# Editing a nanobody against ribonuclease P protein

The target is the ribonuclease P protein component from Acetobacteraceae: MKKRPQFLHVARQGQKIVASSMIVQILPDSSQQETRVGFTVTKKVGNSVVRNRTKRRLREAFRLLAKEQEIPCADIVLVGRNSTRSRKFSRLKDDLSKALQKGHIK

The starting nanobody, numbered sequentially along its chain: QVQLVETGGGLVQAGGSLRLSCATSGFFFYIASMGWYRQAPGKERELVASITHDGSTNYADSVKGRFTISRDNAKNTISLEMNSLKPDDTAVYYCNIIGGYRRKNGNWGQGTQVTVSS

Modelled complex:
Amino acid sequence: MKKRPQFLHVARQGQKIVASSMIVQILPDSSQQETRVGFTVTKKVGNSVVRNRTKRRLREAFRLLAKEQEIPCADIVLVGRNSTRSRKFSRLKDDLSKALQKGHIK
Amino acid sequence: QVQLVETGGGLVQAGGSLRLSCATSGFFFYIASMGWYRQAPGKERELVASITHDGSTNYADSVKGRFTISRDNAKNTISLEMNSLKPDDTAVYYCNIIGGYRRKNGNWGQGTQVTVSS
């Protein structure tokens, strides 16, 4: 998903989880039977080069996590923050995993 | 790696009841849609009941009114309550995720045998 209205839909109707290095927004949606994932970075993170690099790091963290654990059908938006750009990559993946796990919501 | 462990099957007389349970791990359960499937000898596996993350259910016509799917997000389990069982319900029953991220041929558990005698 790449358009602002689609990001707003997930933000307004989904669950919002604030992790150490990112915000994870989840809208479960079994009607599509496929997971869609979007990546956005706040303008406070930096210029377009920095924001694009930050998006790439989030995308790669999601890809690696999805190889380790199945991601059920949902619309998911990962929101990069200032802390995202400097976070060690292994920690990005762990932050995402904790946000998506049952234990994180307790 | 998705892990699915089905229990609760057995031999039961026609008209009887059974409750199946599915313990799961290896995926983010609380956002998942889940299903119970069955496979009789010589037949293809078929979906008989499904439940969305928020509890909405759907059933195959052959089991409507007799089977009830439920979920327990605290235990990462789903269940299938089967009432008014018929010999035609005899099958191996499996649970699994419905859909997912680039999921094409997911893995299955060993299943649990349900045998309904007349």
């Amino acid at each position: 998903m790449k358009k602002r209205p689609q990001f707003l839909h997930v933000a307004r109707q989904g669950q919002k989880i604030v992790a150490s290095s990112m915000i994870v927004q989840i809208l479960p949606d079994s009607s599509q039977q496929e997971t869609r994932v979007g990546f956005t970075v706040t303008k406070k993170v930096g210029n377009s080069v920095v924001r694009n690099r930050t998006k790439r790091r989030l995308r790669e963290a999601f890809r690696l996590l999805a190889k380790e654990q199945e991601i059920p059908c949902a619309d998911i938006v990962l929101v990069g923050r200032n802390s995202t750009r400097s976070r060690k990559f292994s920690r990005l993946k762990d932050d995402l995993s904790k946000a998506l796990q049952k234990g994180h919501i307790k | 790696q998705v892990q699915l462990v089905e229990t609760g099957g057995g031999l039961v007389q026609a008209g009887g009841s059974l409750r199946l349970s599915c313990a799961t791990s290896g995926f983010f359960f609380y956002i998942a849609s889940m299903g119970w499937y069955r496979q009789a000898p010589g037949k293809e596996r078929e979906l008989v009941a499904s439940i969305t993350h928020d509890g909405s259910t759907n059933y195959a016509d052959s089991v409507k009114g007799r089977f009830t799917i439920s979920r327990d997000n605290a235990k990462n389990t789903i269940s299938l309550e089967m009432n008014s069982l018929k010999p035609d319900d005899t099958a191996v029953y499996y649970c699994n995720i419905i859909g997912g991220y680039r999921r094409k041929n997911g893995n299955w558990g060993q299943g649990t045998q349900v045998t309904v005698s007349s």

All structures and binding effects here are predictions, and none should be taken as an experimental result.

Mutant 1. The binder takes three edits: Phe28 to Asn, Thr52 to Glu and Tyr101 to Phe. Phe28, in CDR1, lies against target Leu65, Gln69, Ile71, Pro72, Leu100 and Gln101, while Thr52, in CDR2, has no consistent partner. Tyr101, in CDR3, rests on target Thr35, Phe62, Ala66 and Ile71 and hydrogen-bonds through its backbone to Thr35, Glu70 and Ile71. Predicted affinity decreases sharply, and the starting design remains the baseline. No reliable pose emerges. Putting polar Asn on a largely hydrophobic patch is a plausible cause, but the edits cannot be separated.

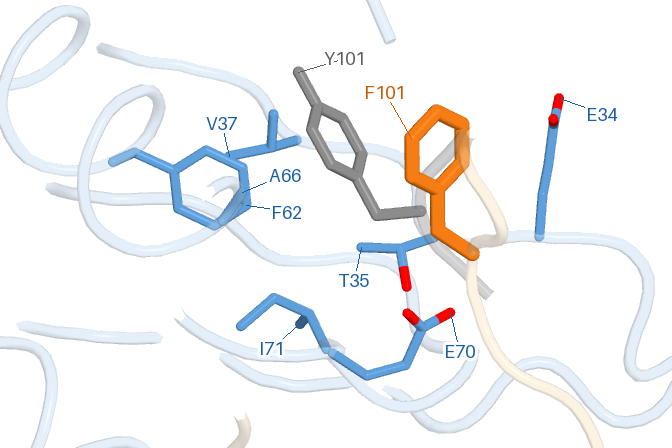
Tyr101 to Phe near target Thr35, Phe62, Ala66 and Ile71, with the old side chain gray, the new one orange and target residues blue. In every panel, a dashed line is a polar contact in that particular model; a bond that most other predictions lack is treated as absent in the text.

Mutant 2. Binder Phe28, whose ring covers the patch around target Leu65, Ile71 and Leu100, changes to His. The mutant is predicted to bind much more weakly and is dropped. Its placement is uncertain. His keeps a flat ring, but a smaller, more polar one that probably suits these oily neighbors poorly.

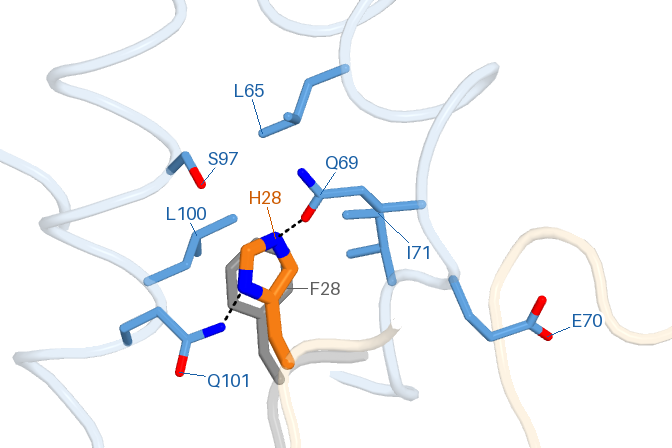
Phe28 to His beside target Leu65, Gln69, Ile71 and Leu100.

Mutant 3. The edits are Gly100 to Leu and Tyr101 to Leu in the binder's CDR3. Gly100 pairs its backbone with those of target Gln33 and Thr35, and Tyr101 reaches toward Phe62 and Ala66. This mutant ranks lower than the baseline and is not kept. With no dependable pose, either lost glycine flexibility or the missing ring could be responsible.

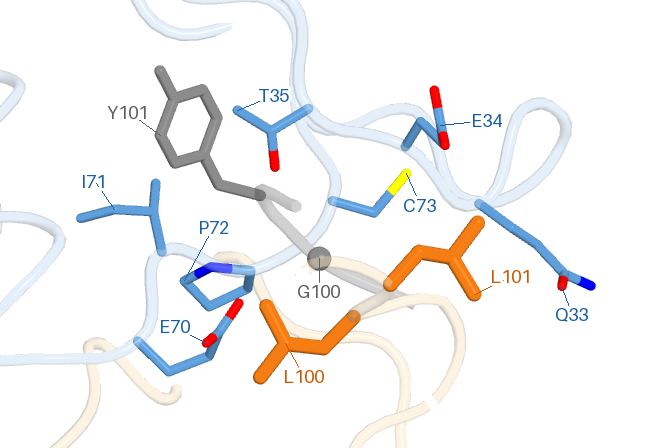
Gly100 to Leu and Tyr101 to Leu, laid onto the baseline pose near target Gln33, Thr35 and Ile71.

Mutant 4. Binder Ala32, a CDR1 residue touching target Pro72, becomes Glu. The mutant comes out far behind in the prediction, so the baseline stands. The model cannot place it with confidence. A long, charged side chain is likely hard to accommodate where a methyl group meets a nonpolar proline ring.

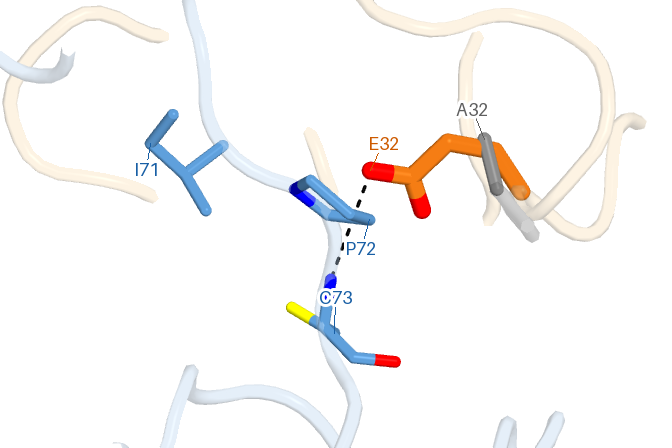
Ala32 to Glu beside target Ile71, Pro72 and Cys73.

Mutant 5. Binder Phe28 changes to Leu and Ala32 to Tyr. Both original residues touch target Pro72, with Phe28 also covering Ile71 and Leu100. The pair is predicted to bind worse and is set aside. The pose is unresolved. Leu may fill the patch less fully, or Tyr may crowd the proline.

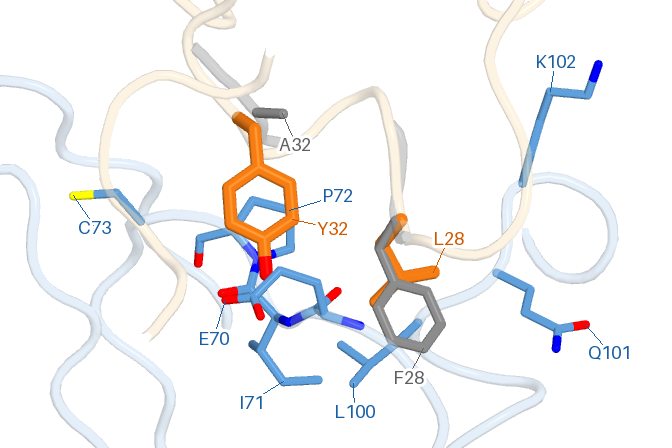
Phe28 to Leu and Ala32 to Tyr, laid onto the baseline pose near target Ile71, Pro72 and Leu100.

Mutant 6. Gly100 to Leu now appears alone, at the binder position that hydrogen-bonds to the backbones of target Gln33 and Thr35. Predicted affinity decreases, and Gly stays. Leu loses those bonds and only grazes target Glu70 through Cys73. Binder Gly99 gains a backbone bond to target Cys73, but other contacts disappear: binder Phe28 with target Pro72, Ile31 with Pro28, and Ile97 with Glu70. The added side chain appears to disturb the loop's fit, with effects reaching CDR1.

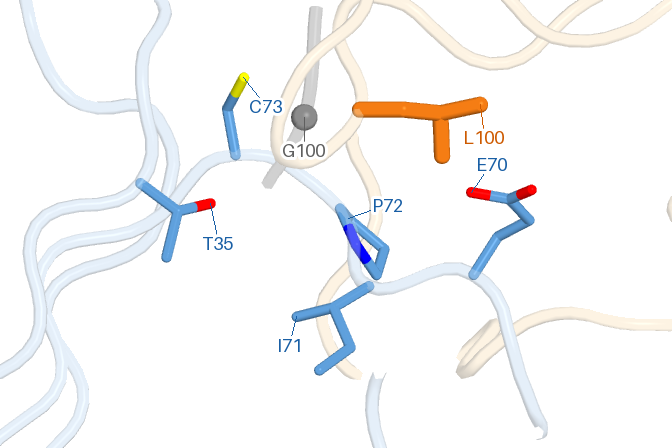
Gly100 to Leu near target Thr35, Glu70, Ile71, Pro72 and Cys73.

Mutant 7. The binder receives Ile31 to Gly in CDR1 and His53 to Tyr in CDR2. Ile31 sits against target Ile26, Pro28 and Pro72, and His53 also meets Pro28. The result ranks far lower, and neither edit is kept. No trustworthy pose is found. Gly removes a hydrophobic side chain entirely, which may be costly, though Tyr could also contribute.

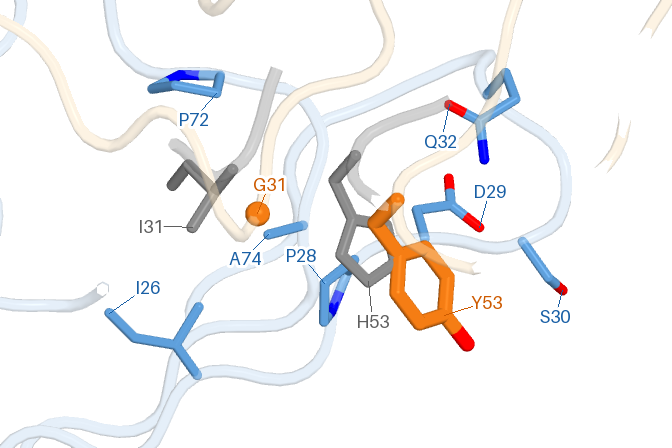
Ile31 to Gly and His53 to Tyr near target Ile26, Pro28, Asp29 and Pro72.

Mutant 8. Binder Phe28, nestled among target Leu65, Ile71, Pro72 and Leu100, becomes Trp. A large drop in predicted affinity leaves the baseline unchanged. The complex is poorly defined. Since both His and Trp fall short, aromatic character alone seems insufficient, and the larger indole may not fit.

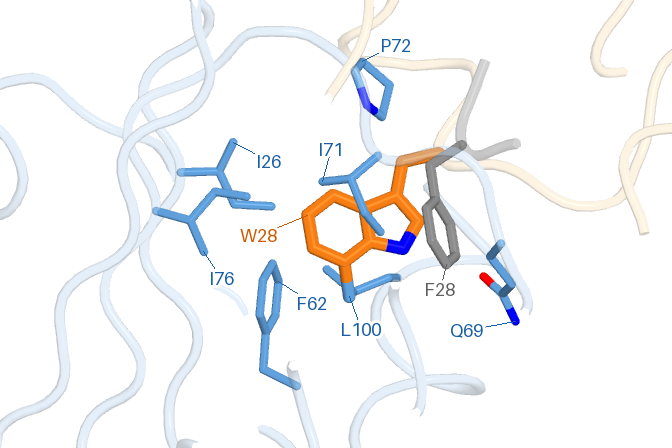
Phe28 to Trp among target Phe62, Ile71, Pro72 and Leu100.

Mutant 9. The edit is Ile97 to Arg, at a binder CDR3 position that leans on target Glu70. The mutant is predicted to bind far worse and is discarded. Arg could in principle form a salt bridge with Glu, but there is no reliable pose to support one. Binder Val2, Gly26, Phe27, Tyr101 and Arg103 already surround that glutamate, so room may be limited.

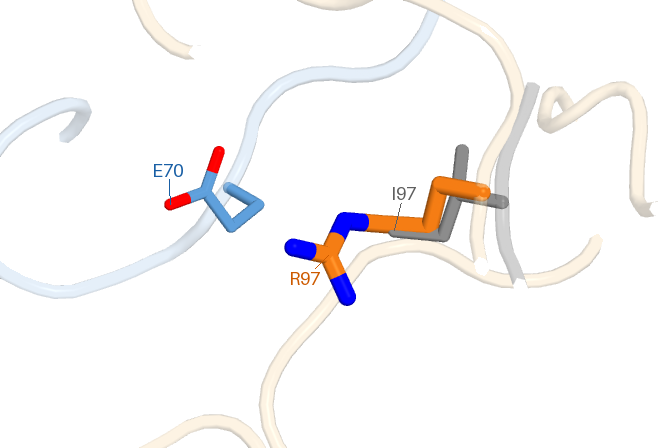
Ile97 to Arg beside target Glu70.

Mutant 10. Binder Ile31 to Gly is combined with Tyr101 to Leu. The original side chains cover separate patches, target Ile26, Pro28 and Pro72 for Ile31, and Thr35, Phe62, Ala66 and Ile71 for Tyr101. This combination falls well behind in the prediction and goes no further. Its binding mode is unclear. Both patches probably lose coverage, but neither edit is tested alone.

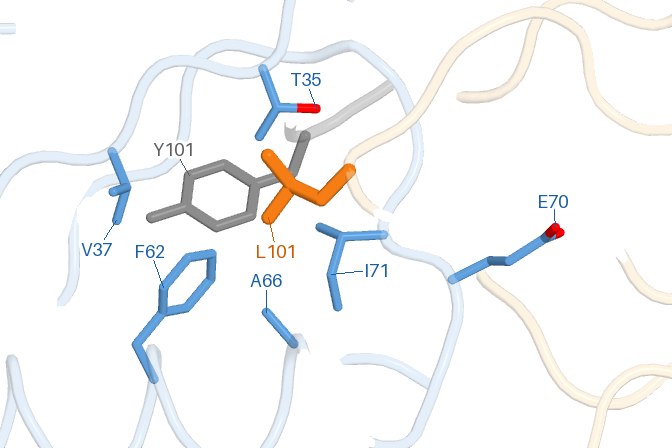
Tyr101 to Leu near target Thr35, Val37, Phe62, Ala66 and Ile71.

Mutant 11. The binder edits are Tyr30 to Ser and Ser33 to Thr in CDR1, plus Gly99 to Ser in CDR3. Tyr30 brushes target Gln15 and Leu100, Ser33 has no regular contact, and Gly99 skims target Gln33. Predicted affinity decreases greatly, so the baseline holds. No convincing pose forms, and the faint original contacts do not explain the loss.

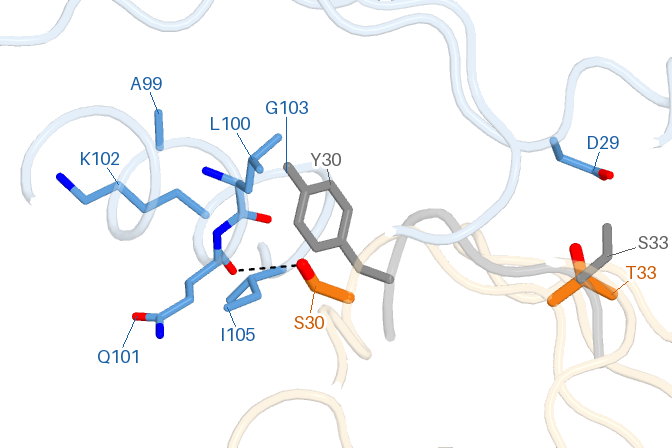
Tyr30 to Ser and Ser33 to Thr near target Asp29, Leu100 and Gln101.

Mutant 12. Three binder residues change: Phe27 to Trp, Phe28 to Ile and Arg103 to Trp. Phe27 and Arg103 flank target Glu70, while Phe28 occupies the patch by Ile71 and Leu100. The mutant ranks much lower and is not carried forward. The model leaves its position in doubt. Bulky indoles may crowd Glu70, and a nearby positive charge is removed along with the Phe28 ring.

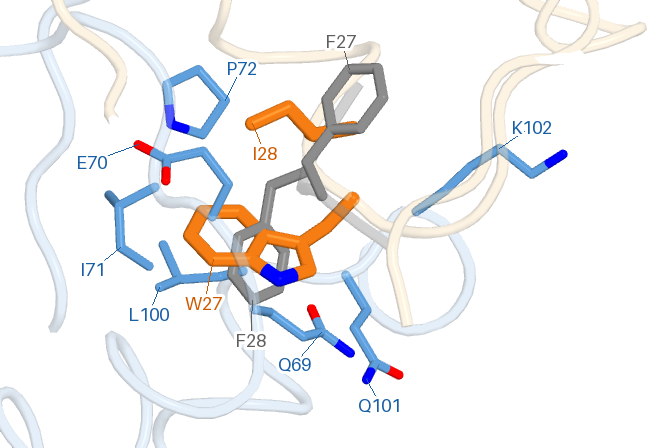
Phe27 to Trp and Phe28 to Ile, laid onto the baseline pose near target Glu70, Ile71 and Leu100.

Mutant 13. Binder Phe27, against target Glu70, becomes Tyr, and Phe28, against Leu65, Ile71 and Leu100, becomes Met. This mutant is predicted to bind more weakly, and both phenylalanines stay. It lacks a well-defined pose. Flexible Met may be an imperfect substitute for a rigid ring, although the new hydroxyl at 27 could also matter.

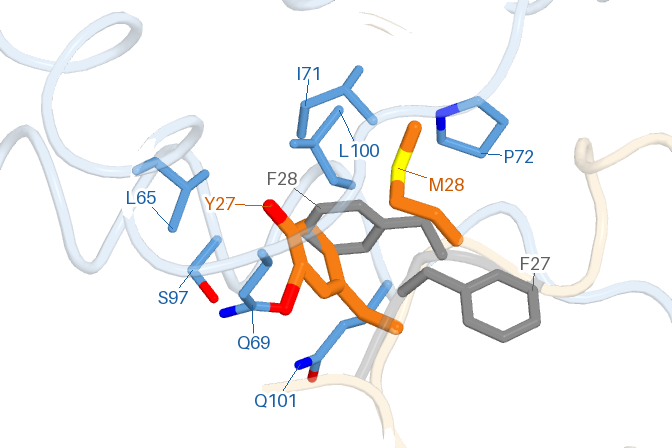
Phe27 to Tyr and Phe28 to Met near target Leu65, Gln69, Ile71 and Leu100.

Mutant 14. The binder's CDR1 takes Phe27 to Ala, Phe28 to Tyr and Ile31 to Val. The old residues contact target Glu70, the Leu65 and Leu100 patch, and the Ile26 and Pro28 patch, respectively. In the prediction the mutant comes out far behind, leaving the baseline in place. No pose can be trusted. Smaller side chains and a hydroxyl facing nonpolar residues are all possible causes.

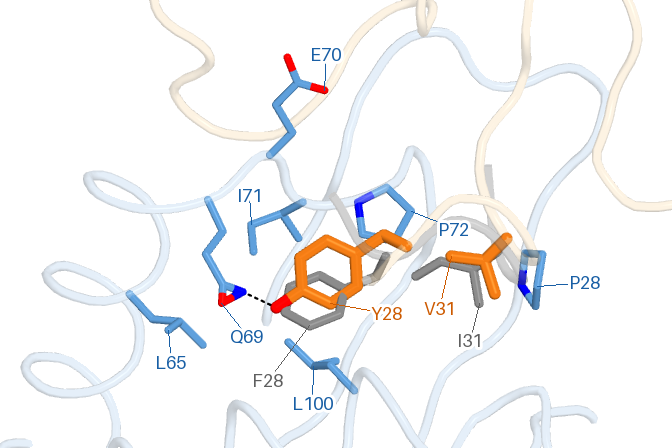
Phe28 to Tyr and Ile31 to Val near target Pro28, Leu65, Pro72 and Leu100.

Mutant 15. Phe28 to Ile is the sole edit, replacing the binder ring that spans target Leu65, Gln69, Ile71, Pro72, Leu100 and Gln101. Predicted affinity decreases, and Phe is retained. Ile keeps much of that patch and adds a backbone bond to target Glu70, but misses Leu65 and Gln101. Binder Tyr30 settles against target Leu100 and Gln101, while binder Ile97, Ile98 and Gly100 lose their links to target Glu70, Gln33 and Thr35, respectively. Ile seems to offer suitable chemistry with too little reach.

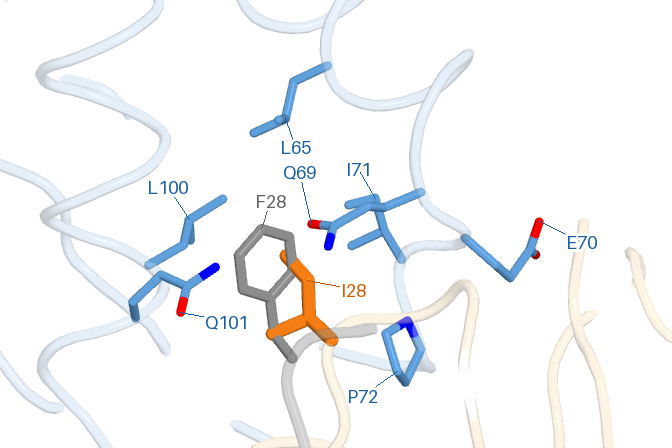
Phe28 to Ile among target Leu65, Gln69, Ile71, Pro72 and Leu100.

Mutant 16. Binder Arg102, a CDR3 residue with no lasting target contact, changes to Asn. The mutant is predicted to bind more tightly and becomes the baseline. The Asn side chain hydrogen-bonds to the backbone of target Ala66, and its own backbone bonds to Glu70. Binder Tyr30 gains contact with target Gln101, though binder Gly100 loses its bond to target Thr35. A short amide probably reaches the nearby backbone more readily than long, mobile Arg.

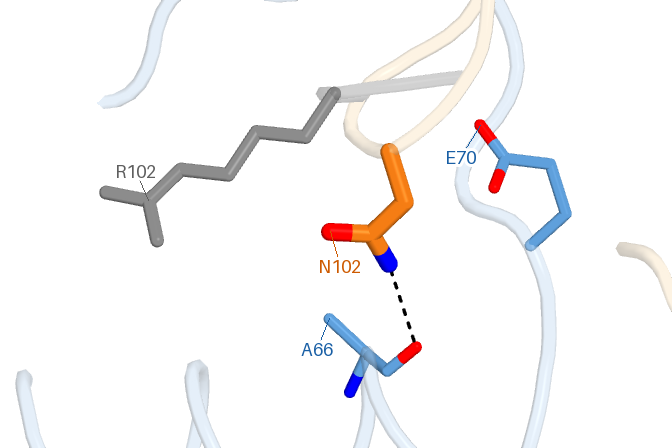
Arg102 to Asn beside target Ala66 and Glu70.

Mutant 17. On the Asn102 baseline, binder Tyr30 changes to Val and Ser33 to Tyr. Tyr30 now rests on target Gln101 and His104, while Ser33 has no steady partner. Predicted affinity increases, and both edits join the baseline. Val30 only brushes target Gln101, Lys102 and Gly103, but Tyr33 lies against target Gln33 and Cys73, and binder Ile31 gains contact with target Gly103. The added packing may explain the gain, though neither edit is isolated.

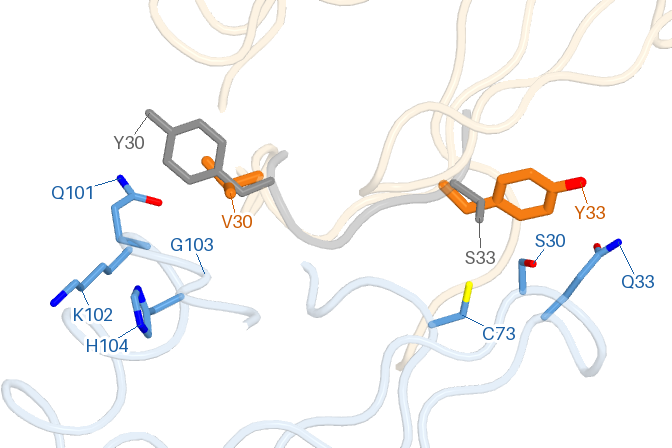
Tyr30 to Val and Ser33 to Tyr near target Gln33, Cys73, Gln101 and His104.

Mutant 18. The binder edits are Val30 to Asp, Ile31 to Phe and Tyr33 to Ala. In the baseline, Val30 skims target Gln101 through Gly103, Ile31 touches Pro72 and Gly103, and Tyr33 meets Gln33 and Cys73. This mutant ranks higher and becomes the new baseline. Asp30 lies against target Lys102 and hydrogen-bonds to the Gly103 backbone. Phe31 spreads across target Ile26, Pro28, Ile71, Pro72, Ala74, Leu100 and Ile105, while Ala33 makes only slight contact with Asp29 and Cys73. Broader hydrophobic coverage and the new hydrogen bond plausibly outweigh the lost Tyr packing, but the credit belongs to the set.

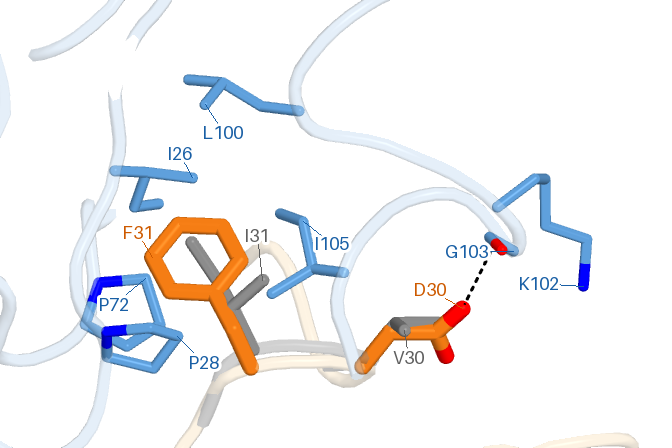
Val30 to Asp and Ile31 to Phe near target Ile26, Pro72, Lys102, Gly103 and Ile105.

Mutant 19. Binder Asp30 becomes Tyr and Tyr101 becomes Asp. Asp30 engages target Lys102 and Gly103, and Tyr101 combines packing on Thr35, Phe62, Ala66 and Ile71 with backbone hydrogen bonds. The mutant is predicted to bind much worse and is dropped. The nanobody shifts position. Tyr30 still touches target Lys102 but loses the Gly103 bond, and Asp101 keeps only a backbone bond to Glu70. Binder Val2 and Gly26 leave target Glu70, and Phe31 trades Ile71 for Ile17. A carboxylate likely suits the largely nonpolar Tyr101 site poorly, although both edits may contribute.

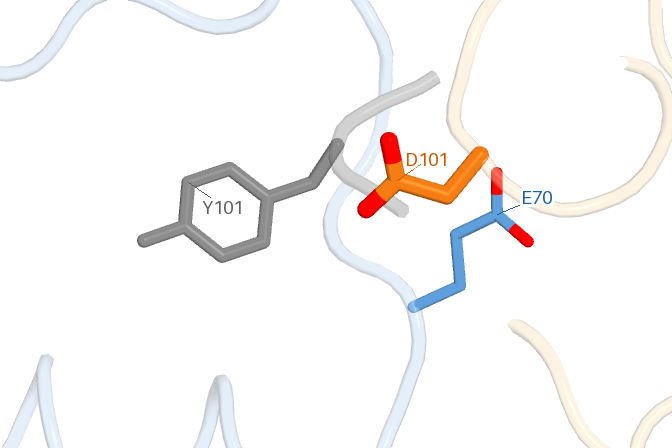
Tyr101 to Asp beside target Glu70, with the baseline binder laid onto the new pose.

The best design is mutant 18, which differs from the start by Tyr30 to Asp, Ile31 to Phe, Ser33 to Ala and Arg102 to Asn. It is predicted to bind far better than the starting nanobody, with a confidently modelled interface.

Its sequence: QVQLVETGGGLVQAGGSLRLSCATSGFFFDFAAMGWYRQAPGKERELVASITHDGSTNYADSVKGRFTISRDNAKNTISLEMNSLKPDDTAVYYCNIIGGYNRKNGNWGQGTQVTVSS

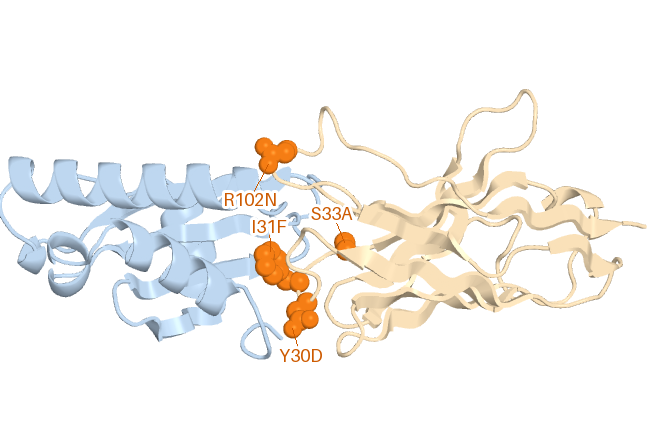
The final complex, with the target pale blue, the binder pale orange and side chains that differ from the start as orange spheres.

The predictions favor a binder that covers the hydrophobic surface around target Ile71, Pro72 and Leu100. Phe at binder position 28 reaches target Leu65 and outranks His, Trp and Ile, while Phe at 31, introduced with other edits, extends the coverage to target Ile26 and Ile105. Binder Tyr101 covers target Phe62 and Ala66, and every mutant replacing it ranks lower, though always with other changes present.

At the edges, the predictions favor short polar side chains that reach target backbone: binder Asn102 for Ala66 and, with less direct evidence, Asp30 for Gly103. Target Glu70 is held by binder Val2, Phe27, Ile97 and Arg103, together with backbone hydrogen bonds. In the final model, binder His53 also bonds to target Asp29 and Lys106, although binder Asp54 places a like charge near Asp29. The changes to avoid are Leu in place of Gly100, an acid in place of the small Ala32, Arg in place of Ile97, and a polar or differently shaped side chain at 28.